# Reading a nanobody interface on a DsrE family protein, one substitution at a time

The target is a DsrE family protein from the Terrabacteria group.

Target sequence, numbered from its first residue: MNKNELNVLWTNGDPITSEHFLLLYTINAQKRGWFDQVNIIVWGSPAKLIIENKRIQELVKEAMAIGVNVSGCLHCAQELGVDKELEAMGIKLEYKGIPLTELIKGDHKLITI

Starting nanobody, numbered sequentially from its first residue: QVQLVESGGSLVQPGGSLRLSCAASGRRVSRLTIGWFRQAPGKEREFVAAILWRDGSTNYADSAKGRFTLSRDNTKNTVYLQMNSLKPDDTAVYYCAAVHAKVLVTTEEYFYYWGQGTQVTVSS

Folding the sequences together gives this model.
Amino acid sequence: MNKNELNVLWTNGDPITSEHFLLLYTINAQKRGWFDQVNIIVWGSPAKLIIENKRIQELVKEAMAIGVNVSGCLHCAQELGVDKELEAMGIKLEYKGIPLTELIKGDHKLITI
Amino acid sequence: QVQLVESGGSLVQPGGSLRLSCAASGRRVSRLTIGWFRQAPGKEREFVAAILWRDGSTNYADSAKGRFTLSRDNTKNTVYLQMNSLKPDDTAVYYCAAVHAKVLVTTEEYFYYWGQGTQVTVSS
């Protein structure tokens, strides 16, 4: 049986949806033990949202502090000019095409928000 | 999902010792960070000590270092706070708290589950 992990592809840059759905759910899912591991993959405009919005940034730090794995697309972060800032927060940036494809093809729990 | 039951609070004289217990039950209790917080009358609740169940790592507030010791009993899913050299300033309601976290956290806002508290009174 596979690990009880949740993978969330974060592509929605709207701060309301990001705070009140994505971050609320992932933080609670980790805190309440609904999954053994919650992983967030930052891809697209949310990379900039994390750097520009103080409230979103604080919630991402809270998620990471309790053990949510937060990573991002290196190419997207470089194109948006926020790669250094995200790395300074401890967010690992990688090329994500192959890893995402493996999540989609494999027996993994993946949602997109 | 997780229930926490504290016990062991009582009245003790200055210089005395007391052991508090926090029994955890419910889902995935072996994946918890368990912390002790305390609140004296008229003061903010403050961090005392925390233990990450997975590897036994601990963190202590400065006021607890050298006097208080955390330990765990994996067979009873219980965390103990041994408090030595107690002072009147240690008088407070002591709360056990927990969260499913893979790292040792000490910040109150990160804790989701809370016990009802146990009173510790240090006076002559």

Every structure and every outcome described here is computed by a model; none has been measured in an experiment.

## 1. Candidate V99L + A101S

Q: Assume V99L and A101S, both in CDR3, were introduced into the starting nanobody. Is binding to the target predicted to drop?

A: No, it is predicted to rise, and this candidate becomes the running best. In the starting design, binder V99 rests against target K31 and binder A101 against target I66. Afterwards L99 sits against I66, and the side chain of S101 hydrogen-bonds to the backbone of I66. The trade is not free: binder K102 loses a backbone pairing with I66, V105 loses its contact there, and E109 loses a backbone hydrogen bond to K31, while Y110 gains one to K31. A likely reason is that a larger greasy side chain and a small hydroxyl both suit the surface around I66. The two substitutions arrive together, so neither can claim the gain alone.

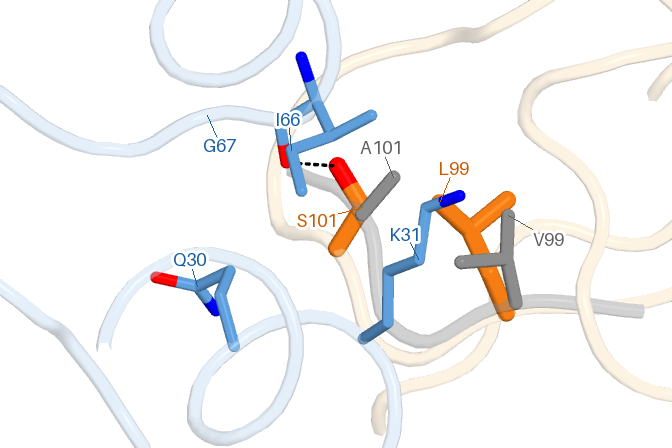
Close-up of V99L and A101S near target residues Q30, K31, I66 and G67, with the old side chains in gray, the new ones in orange and the target's residues in blue. These views use one predicted model apiece and draw its polar contacts as dashes; the text follows the consensus of the predictions, so the two can differ.

## 2. Candidate S101N + K102T

Q: Should I prioritize S101N with K102T, two neighbors in CDR3, when choosing which binders to make?

A: No, deprioritize the pair; binding is predicted to fall sharply, and the running best stays as it was. Before the change, the side chain of binder S101 hydrogen-bonds to the backbone of target I66, while binder K102 makes only slight contact with target Q37. The model does not settle on a reliable placement for the variant, so its new contacts cannot be read. One plausible reason is size: asparagine is polar like serine but bulkier, and may not fit where the small serine does. K102T also removes a positive charge, and the pair does not show which change matters more.

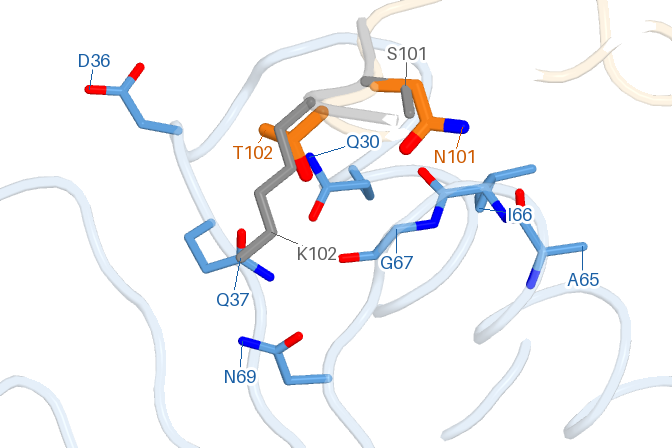
Close-up of S101N and K102T, laid onto the earlier design's pose, near target residues Q30, Q37, I66 and G67.

## 3. Candidate T107I

Q: Is it true that T107I, in CDR3, would leave binding to the target unaffected?

A: No, binding is predicted to drop, so the running best is kept. Binder T107 has no lasting contact with the target in the running best, and the variant's pose is too uncertain to show whether I107 finds one. The substitution swaps a small polar side chain for a larger, greasy one. Since it stands alone here, the predicted loss belongs to it, but the contacts do not explain that loss. An effect on the loop's own shape is possible, though nothing here demonstrates it.

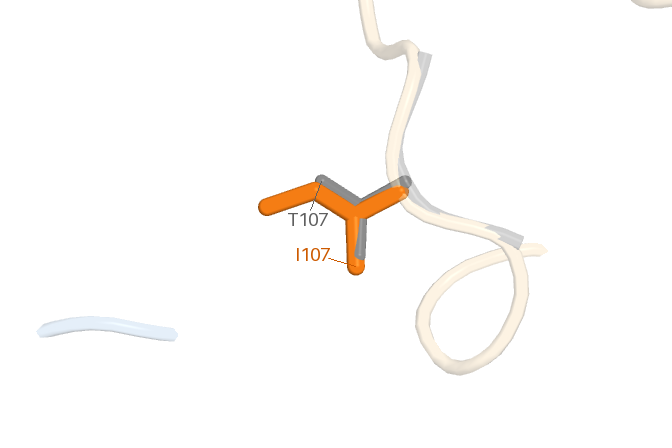
Close-up of T107I, with no target residue close enough to be drawn.

## 4. Candidate V105I + Y110L

Q: Assume V105I and Y110L, both in CDR3, were introduced. Is binding to the target predicted to drop?

A: Yes, it is predicted to drop, and by a large margin; the running best does not change. Binder V105 only skims target A65 and I66. Binder Y110 is far more engaged: its side chain lies against target E62, A65 and I66, and its backbone hydrogen-bonds to target K31. No trustworthy pose emerges for the variant, so the fate of these contacts is unknown. Leucine is greasy but lacks tyrosine's aromatic ring and hydroxyl, which may be what this surface misses. V105I is a milder change, yet the pairing leaves its share of the loss open.

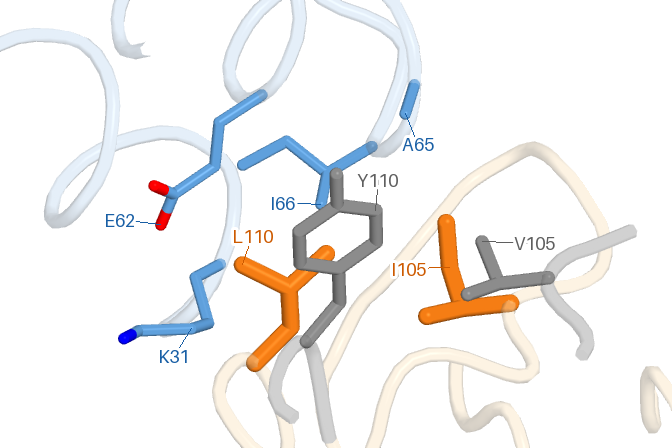
Close-up of Y110L and V105I near target residues K31, E62, A65 and I66.

## 5. Candidate Y110R + Y113Q

Q: Should I prioritize Y110R with Y113Q, which replace two CDR3 tyrosines, when choosing which binders to make?

A: No, deprioritize them; binding is predicted to fall steeply, and the running best carries on unchanged. Binder Y110 covers target E62, A65 and I66, while binder Y113 lightly touches target K31 and R32. The variant has no dependable modelled placement, so there are no new contacts to compare. Both substitutions remove an aromatic ring, one for a long charged chain and the other for a polar, uncharged one. Loss of aromatic surface is the simplest inference, but the two losses cannot be separated here.

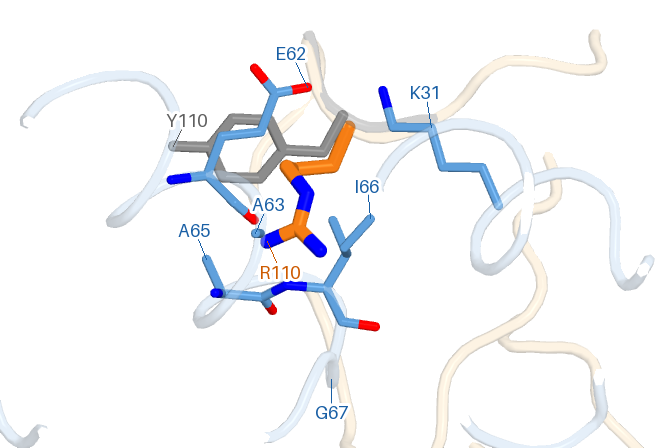
Close-up of Y110R, laid onto the earlier design's pose, near target residues K31, E62, A65 and I66.

## 6. Candidate S101P + E109N

Q: Is it true that S101P and E109N, both in CDR3, would leave binding to the target unaffected?

A: No, binding is predicted to drop heavily, and the running best remains in place. Binder S101 uses its side chain to hydrogen-bond to the backbone of target I66; binder E109 has only a glancing contact with target K31. The variant's pose is unresolved. Proline has no hydroxyl, so it cannot make serine's side-chain hydrogen bond, and this may contribute to the loss. E109N changes an acid to a neutral side chain at the same time, so the result cannot be pinned on proline alone.

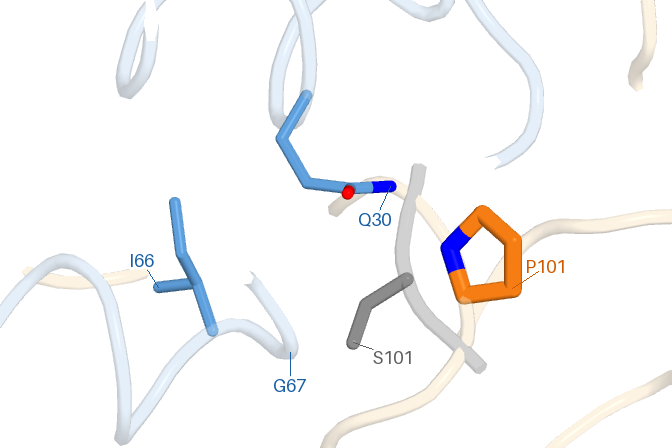
Close-up of S101P, laid onto the earlier design's pose, near target residues Q30, I66 and G67.

## 7. Candidate S101R + Y110G

Q: Assume S101R and Y110G, both in CDR3, were introduced. Is binding to the target predicted to drop?

A: Yes, a large drop is predicted, and the running best stands. The two positions flank the same part of the target: binder S101 hydrogen-bonds through its side chain to the backbone of I66, and binder Y110 rests against E62, A65 and I66. The model gives no reliable view of the variant's contacts. The chemistry suggests trouble at both sites, since arginine is much larger than serine and glycine has no side chain with which to cover the target. Which substitution costs more is not resolved.

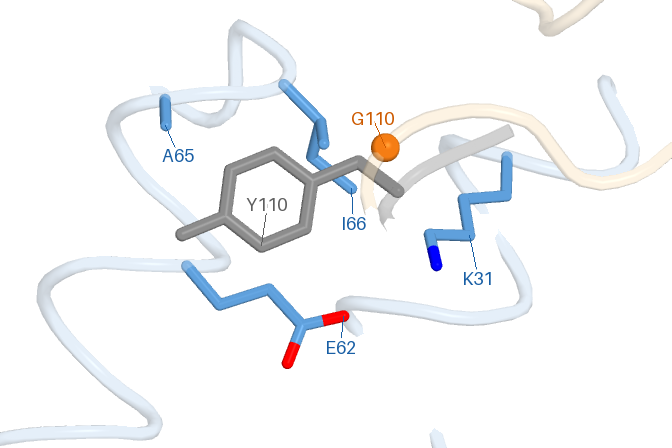
Close-up of Y110G, laid onto the earlier design's pose, near target residues K31, E62, A65 and I66.

## 8. Candidate H100F

Q: Should I prioritize H100F, in the middle of CDR3, when choosing which binders to make?

A: Yes, prioritize it; binding is predicted to rise, and this candidate becomes the running best. Binder H100 pairs backbone to backbone with target K31, hydrogen-bonds through its side chain to the backbone of target K31 and G33, and lies against K31, R32 and G33. F100 keeps the backbone pairing and the contact with all three residues but gives up the side-chain hydrogen bonds. Nearby, binder L99 gains contact with K31. The inference is that a nonpolar aromatic ring suits this surface better than histidine's polar one, even at the price of those bonds.

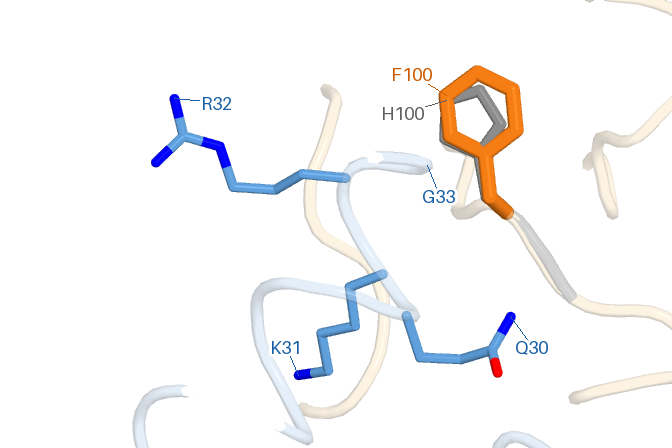
Close-up of H100F near target residues Q30, K31, R32 and G33.

## 9. Candidate W53M

Q: Is it true that W53M, in CDR2, would leave binding to the target unaffected?

A: Yes, binding is predicted to be essentially unaffected. With nothing gained, W53 stays in the running best. Binder W53 has no lasting contact with the target, and neither does M53. Trading a large aromatic side chain for a flexible, greasy one therefore changes nothing visible at the interface, which fits the level prediction. Tryptophan often matters in binding loops, but only where it meets the partner.

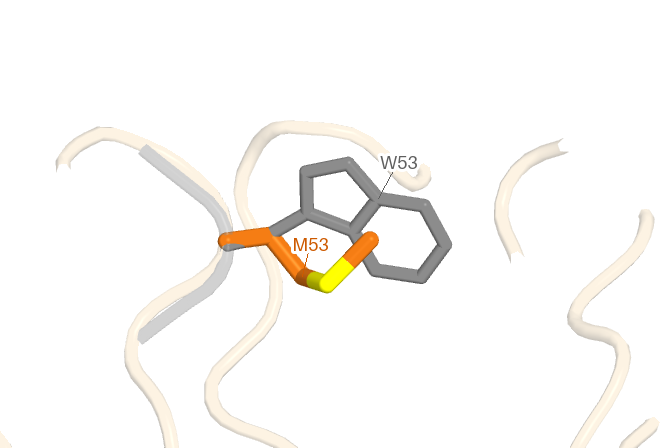
Close-up of W53M, with no target residue close enough to be drawn.

## 10. Candidate R28K + T33N

Q: Assume R28K and T33N, both in CDR1, were introduced. Is binding to the target predicted to drop?

A: No, it is predicted to stay level, and the substitutions are not carried forward. Binder R28 forms a salt bridge with target D36, and K28 forms one too. Binder T33 has no steady contact with the target, and N33 finds none. Binder K102 also gains a contact with target Q37, with no predicted benefit overall. The likely reason for the level result is that lysine preserves the positive charge that D36 attracts.

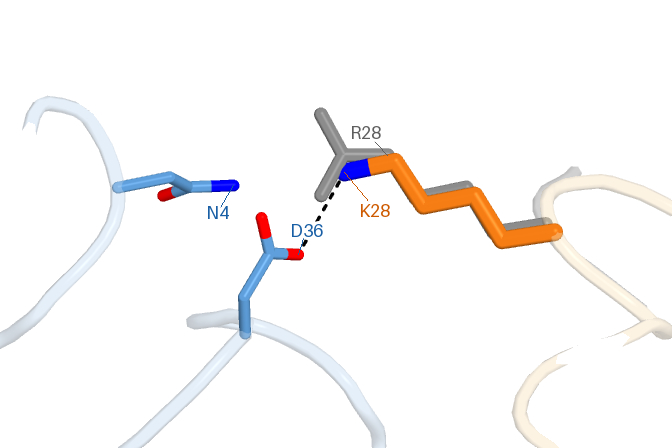
Close-up of R28K near target residues N4 and D36.

## 11. Candidate R28K + L99F

Q: Should I prioritize R28K, in CDR1, with L99F, in CDR3, when choosing which binders to make?

A: No, deprioritize the pair; binding is predicted to fall sharply, and the running best is retained. Binder R28 makes a salt bridge with target D36, while binder L99 sits against target K31 and I66. The variant's pose is not modelled with confidence. R28K has already appeared beside T33N with no predicted loss, so suspicion leans toward L99F, though this candidate does not isolate it. Phenylalanine is greasy like leucine but bulkier and flat, and may fit poorly between K31 and I66.

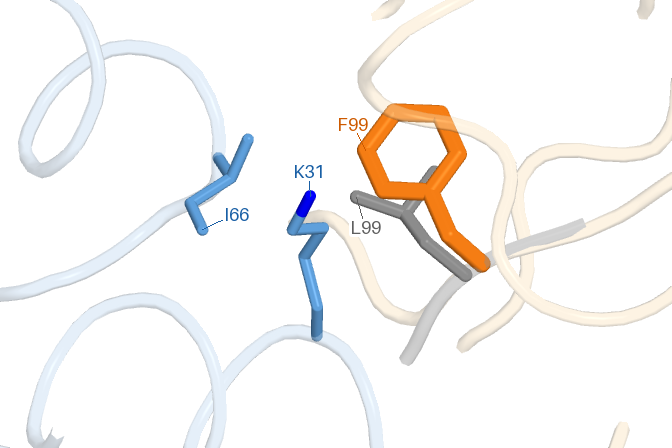
Close-up of L99F near target residues K31 and I66.

## 12. Candidate Y113D

Q: Is it true that Y113D, near the end of CDR3, would leave binding to the target unaffected?

A: No, binding is predicted to drop by a wide margin, so Y113 stays in the running best. Made alone, this substitution ties the loss to position 113. Binder Y113 makes only light contact with target K31 and R32, and the variant has no pose firm enough to compare. An acid near two basic residues might have been expected to help, so charge attraction does not account for the result. Losing the aromatic ring is a possible reason, but such slight contacts do not fully explain so large a fall.

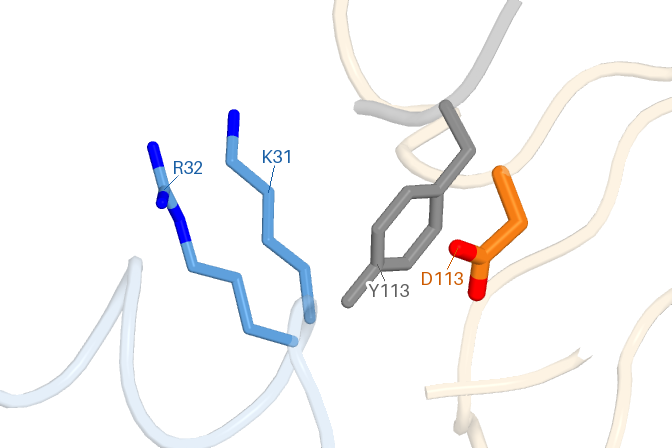
Close-up of Y113D near target residues K31 and R32.

## 13. Candidate K102Y + Y110R

Q: Assume K102Y and Y110R, both in CDR3, were introduced. Is binding to the target predicted to drop?

A: Yes, it is predicted to drop severely, and the running best is untouched. Binder K102 lightly contacts target D36 and Q37. Binder Y110 lies against target E62, A65 and I66 and hydrogen-bonds through its backbone to target K31. No dependable contacts can be read for the variant. Y110R again trades an aromatic ring for a charged chain, as it did beside Y113Q, and again the prediction is poor. K102Y also removes a positive charge near D36, so the blame remains shared.

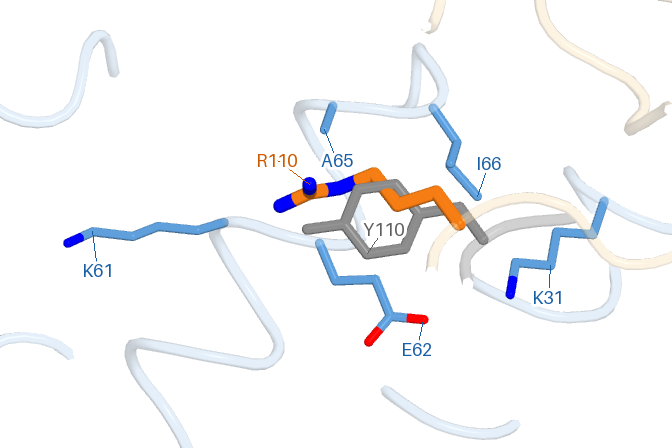
Close-up of Y110R near target residues K31, E62, A65 and I66.

## 14. Candidate R54S + T107V

Q: Should I prioritize R54S, in CDR2, with T107V, in CDR3, when choosing which binders to make?

A: There is no particular reason to; binding is predicted to be unchanged, and the running best keeps R54 and T107. Neither binder residue has a lasting contact with the target, and neither replacement gains one. Removing the positive charge at 54 and the hydroxyl at 107 leaves the modelled interface without any notable change. That agrees with the level prediction, although two small effects could cancel.

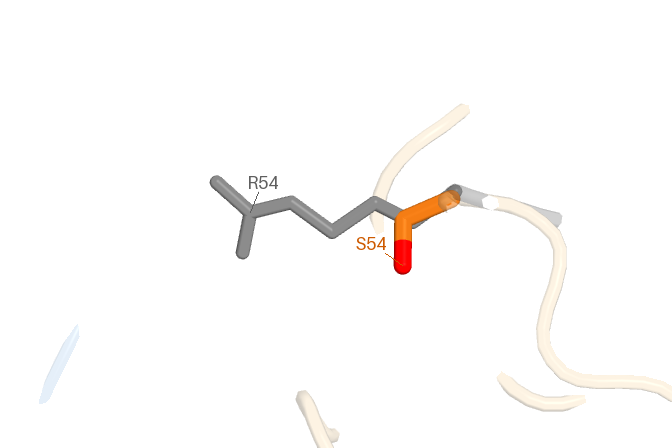
Close-up of R54S, with no target residue close enough to be drawn.

## 15. Candidate T107I + E108A

Q: Is it true that T107I and E108A, adjacent in CDR3, would leave binding to the target unaffected?

A: No, binding is predicted to rise, and this candidate becomes the running best. Neither position has a steady contact with the target before or after, so the contacts do not explain the gain. T107I alone was predicted to weaken binding earlier, when position 100 was still histidine. Either the company of E108A or the newer F100 background could account for the difference, and nothing here separates them. E108A removes a negative charge, but how that might help remains open.

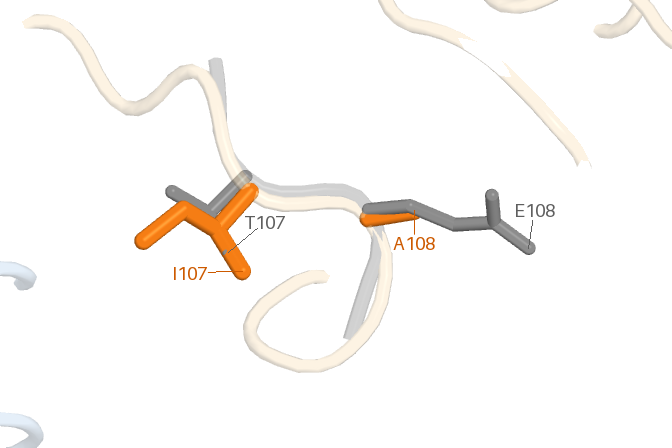
Close-up of T107I and E108A, with no target residue close enough to be drawn.

## 16. Candidate F100H

Q: Assume F100H, which restores the starting residue in CDR3, were introduced. Is binding to the target predicted to drop?

A: Yes, it is predicted to drop, and F100 stays in the running best. The listed contacts at this position are the same for both residues: a backbone hydrogen bond to target Q30, a backbone pairing with target K31, and contact with target K31, R32 and G33. Binder R31 even gains contact with target D36. The contacts alone therefore do not explain the loss. It does match the gain predicted for H100F, supporting the inference that a nonpolar ring is favored here.

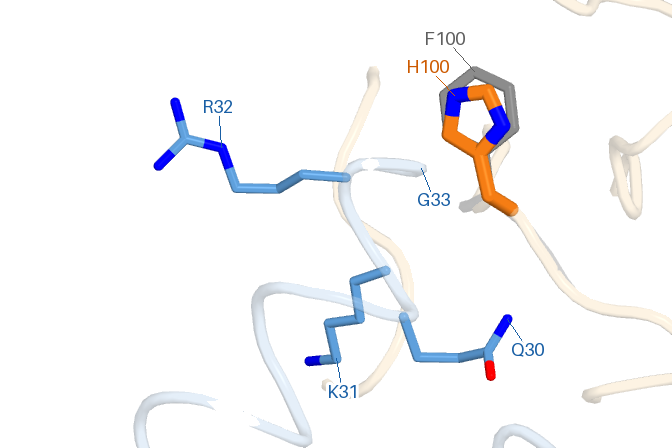
Close-up of F100H near target residues Q30, K31, R32 and G33.

## 17. Candidate R31F + Y110D

Q: Should I prioritize R31F, in CDR1, with Y110D, in CDR3, when choosing which binders to make?

A: No, deprioritize them; binding is predicted to fall dramatically, and the running best holds. Binder R31 forms a salt bridge with target D36, and binder Y110 covers target E62, A65 and I66. The variant's placement is too uncertain to show what replaces these contacts. Phenylalanine carries no charge and cannot form the salt bridge, while aspartate lacks tyrosine's ring. Both losses are plausible causes, and the pair does not rank them.

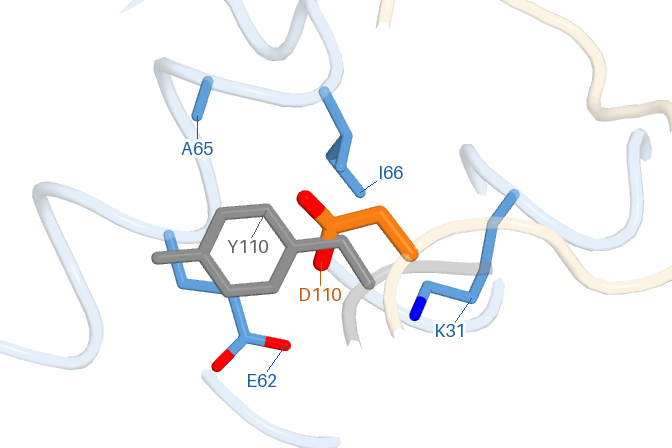
Close-up of Y110D near target residues K31, E62, A65 and I66.

## 18. Candidate K102R

Q: Is it true that K102R, in CDR3, would leave binding to the target unaffected?

A: Yes, binding is predicted to be essentially unaffected, so K102 remains in the running best. Binder K102 has slight contact with target D36 and Q37. R102 keeps both and adds an equally faint touch to target E5. Lysine and arginine are both long and positively charged, which probably explains why one can stand in for the other beside acidic D36.

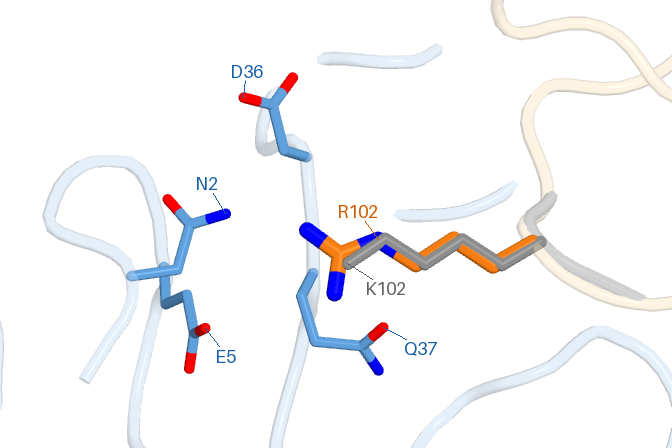
Close-up of K102R near target residues E5, D36 and Q37.

## 19. Candidate K102R + E109R

Q: Assume K102R and E109R, both in CDR3, were introduced. Is binding to the target predicted to drop?

A: No, it is predicted to stay level, and neither substitution is adopted. R102 now rests more firmly against target Q37, and binder R31 gains contact with target D36. At 109, glutamate and arginine each make only a faint contact with target K31. Reversing the charge beside a lysine might be expected to hurt, but so slight a contact probably gives charge little leverage.

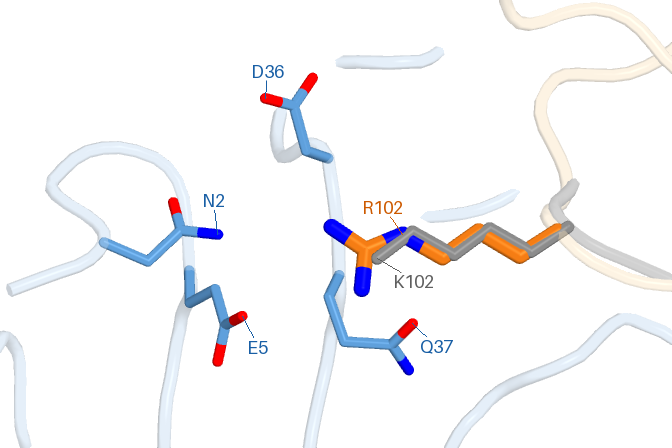
Close-up of K102R near target residues E5, D36 and Q37.

## What this target wants from a binder

The overall best design is the candidate that introduced T107I and E108A. It differs from the starting nanobody by V99L, H100F, A101S, T107I and E108A, and is predicted to bind far better, with moderate confidence in its modelled interface.

Best design: QVQLVESGGSLVQPGGSLRLSCAASGRRVSRLTIGWFRQAPGKEREFVAAILWRDGSTNYADSAKGRFTLSRDNTKNTVYLQMNSLKPDDTAVYYCAALFSKVLVTIAEYFYYWGQGTQVTVSS

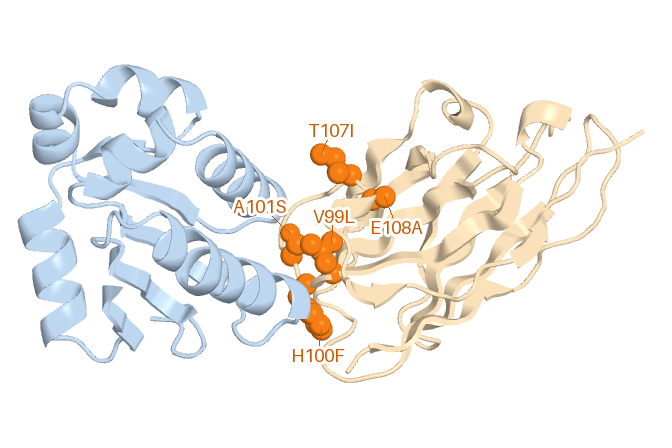
The whole final complex, with the target in pale blue, the binder in pale orange, and the side chains that differ from the start as orange spheres.

The predictions favor a CDR3 that lies along target Q30 to G33 and reaches the patch around E62, A65 and I66. Position 100 has the clearest lesson: phenylalanine is favored over histidine in both directions of the swap. Position 99 appears to want a mid-sized greasy side chain such as leucine, with phenylalanine under suspicion. Position 101 seems to want something small, with serine's hydroxyl reaching the backbone of I66; asparagine, proline and arginine all appear in candidates predicted to do far worse, though always with a partner.

Tyrosine at 110 looks worth keeping. Leucine, arginine, glycine and aspartate there all coincide with large predicted losses, again never alone. Tyrosine at 113 is also favored: Y113D is predicted to be costly by itself.

Target D36 calls for positive charge from CDR1. Lysine seems able to replace arginine at 28, while losing the charge at 31 is a risk seen only alongside Y110D. At 102, lysine and arginine are predicted to be interchangeable; threonine and tyrosine appear only in poor pairs.

Positions 53 and 54 offer little leverage in these predictions. Positions 107 and 108 are a reminder that residues without target contacts can still shift the outcome, and that the effect of T107I may depend on its surroundings.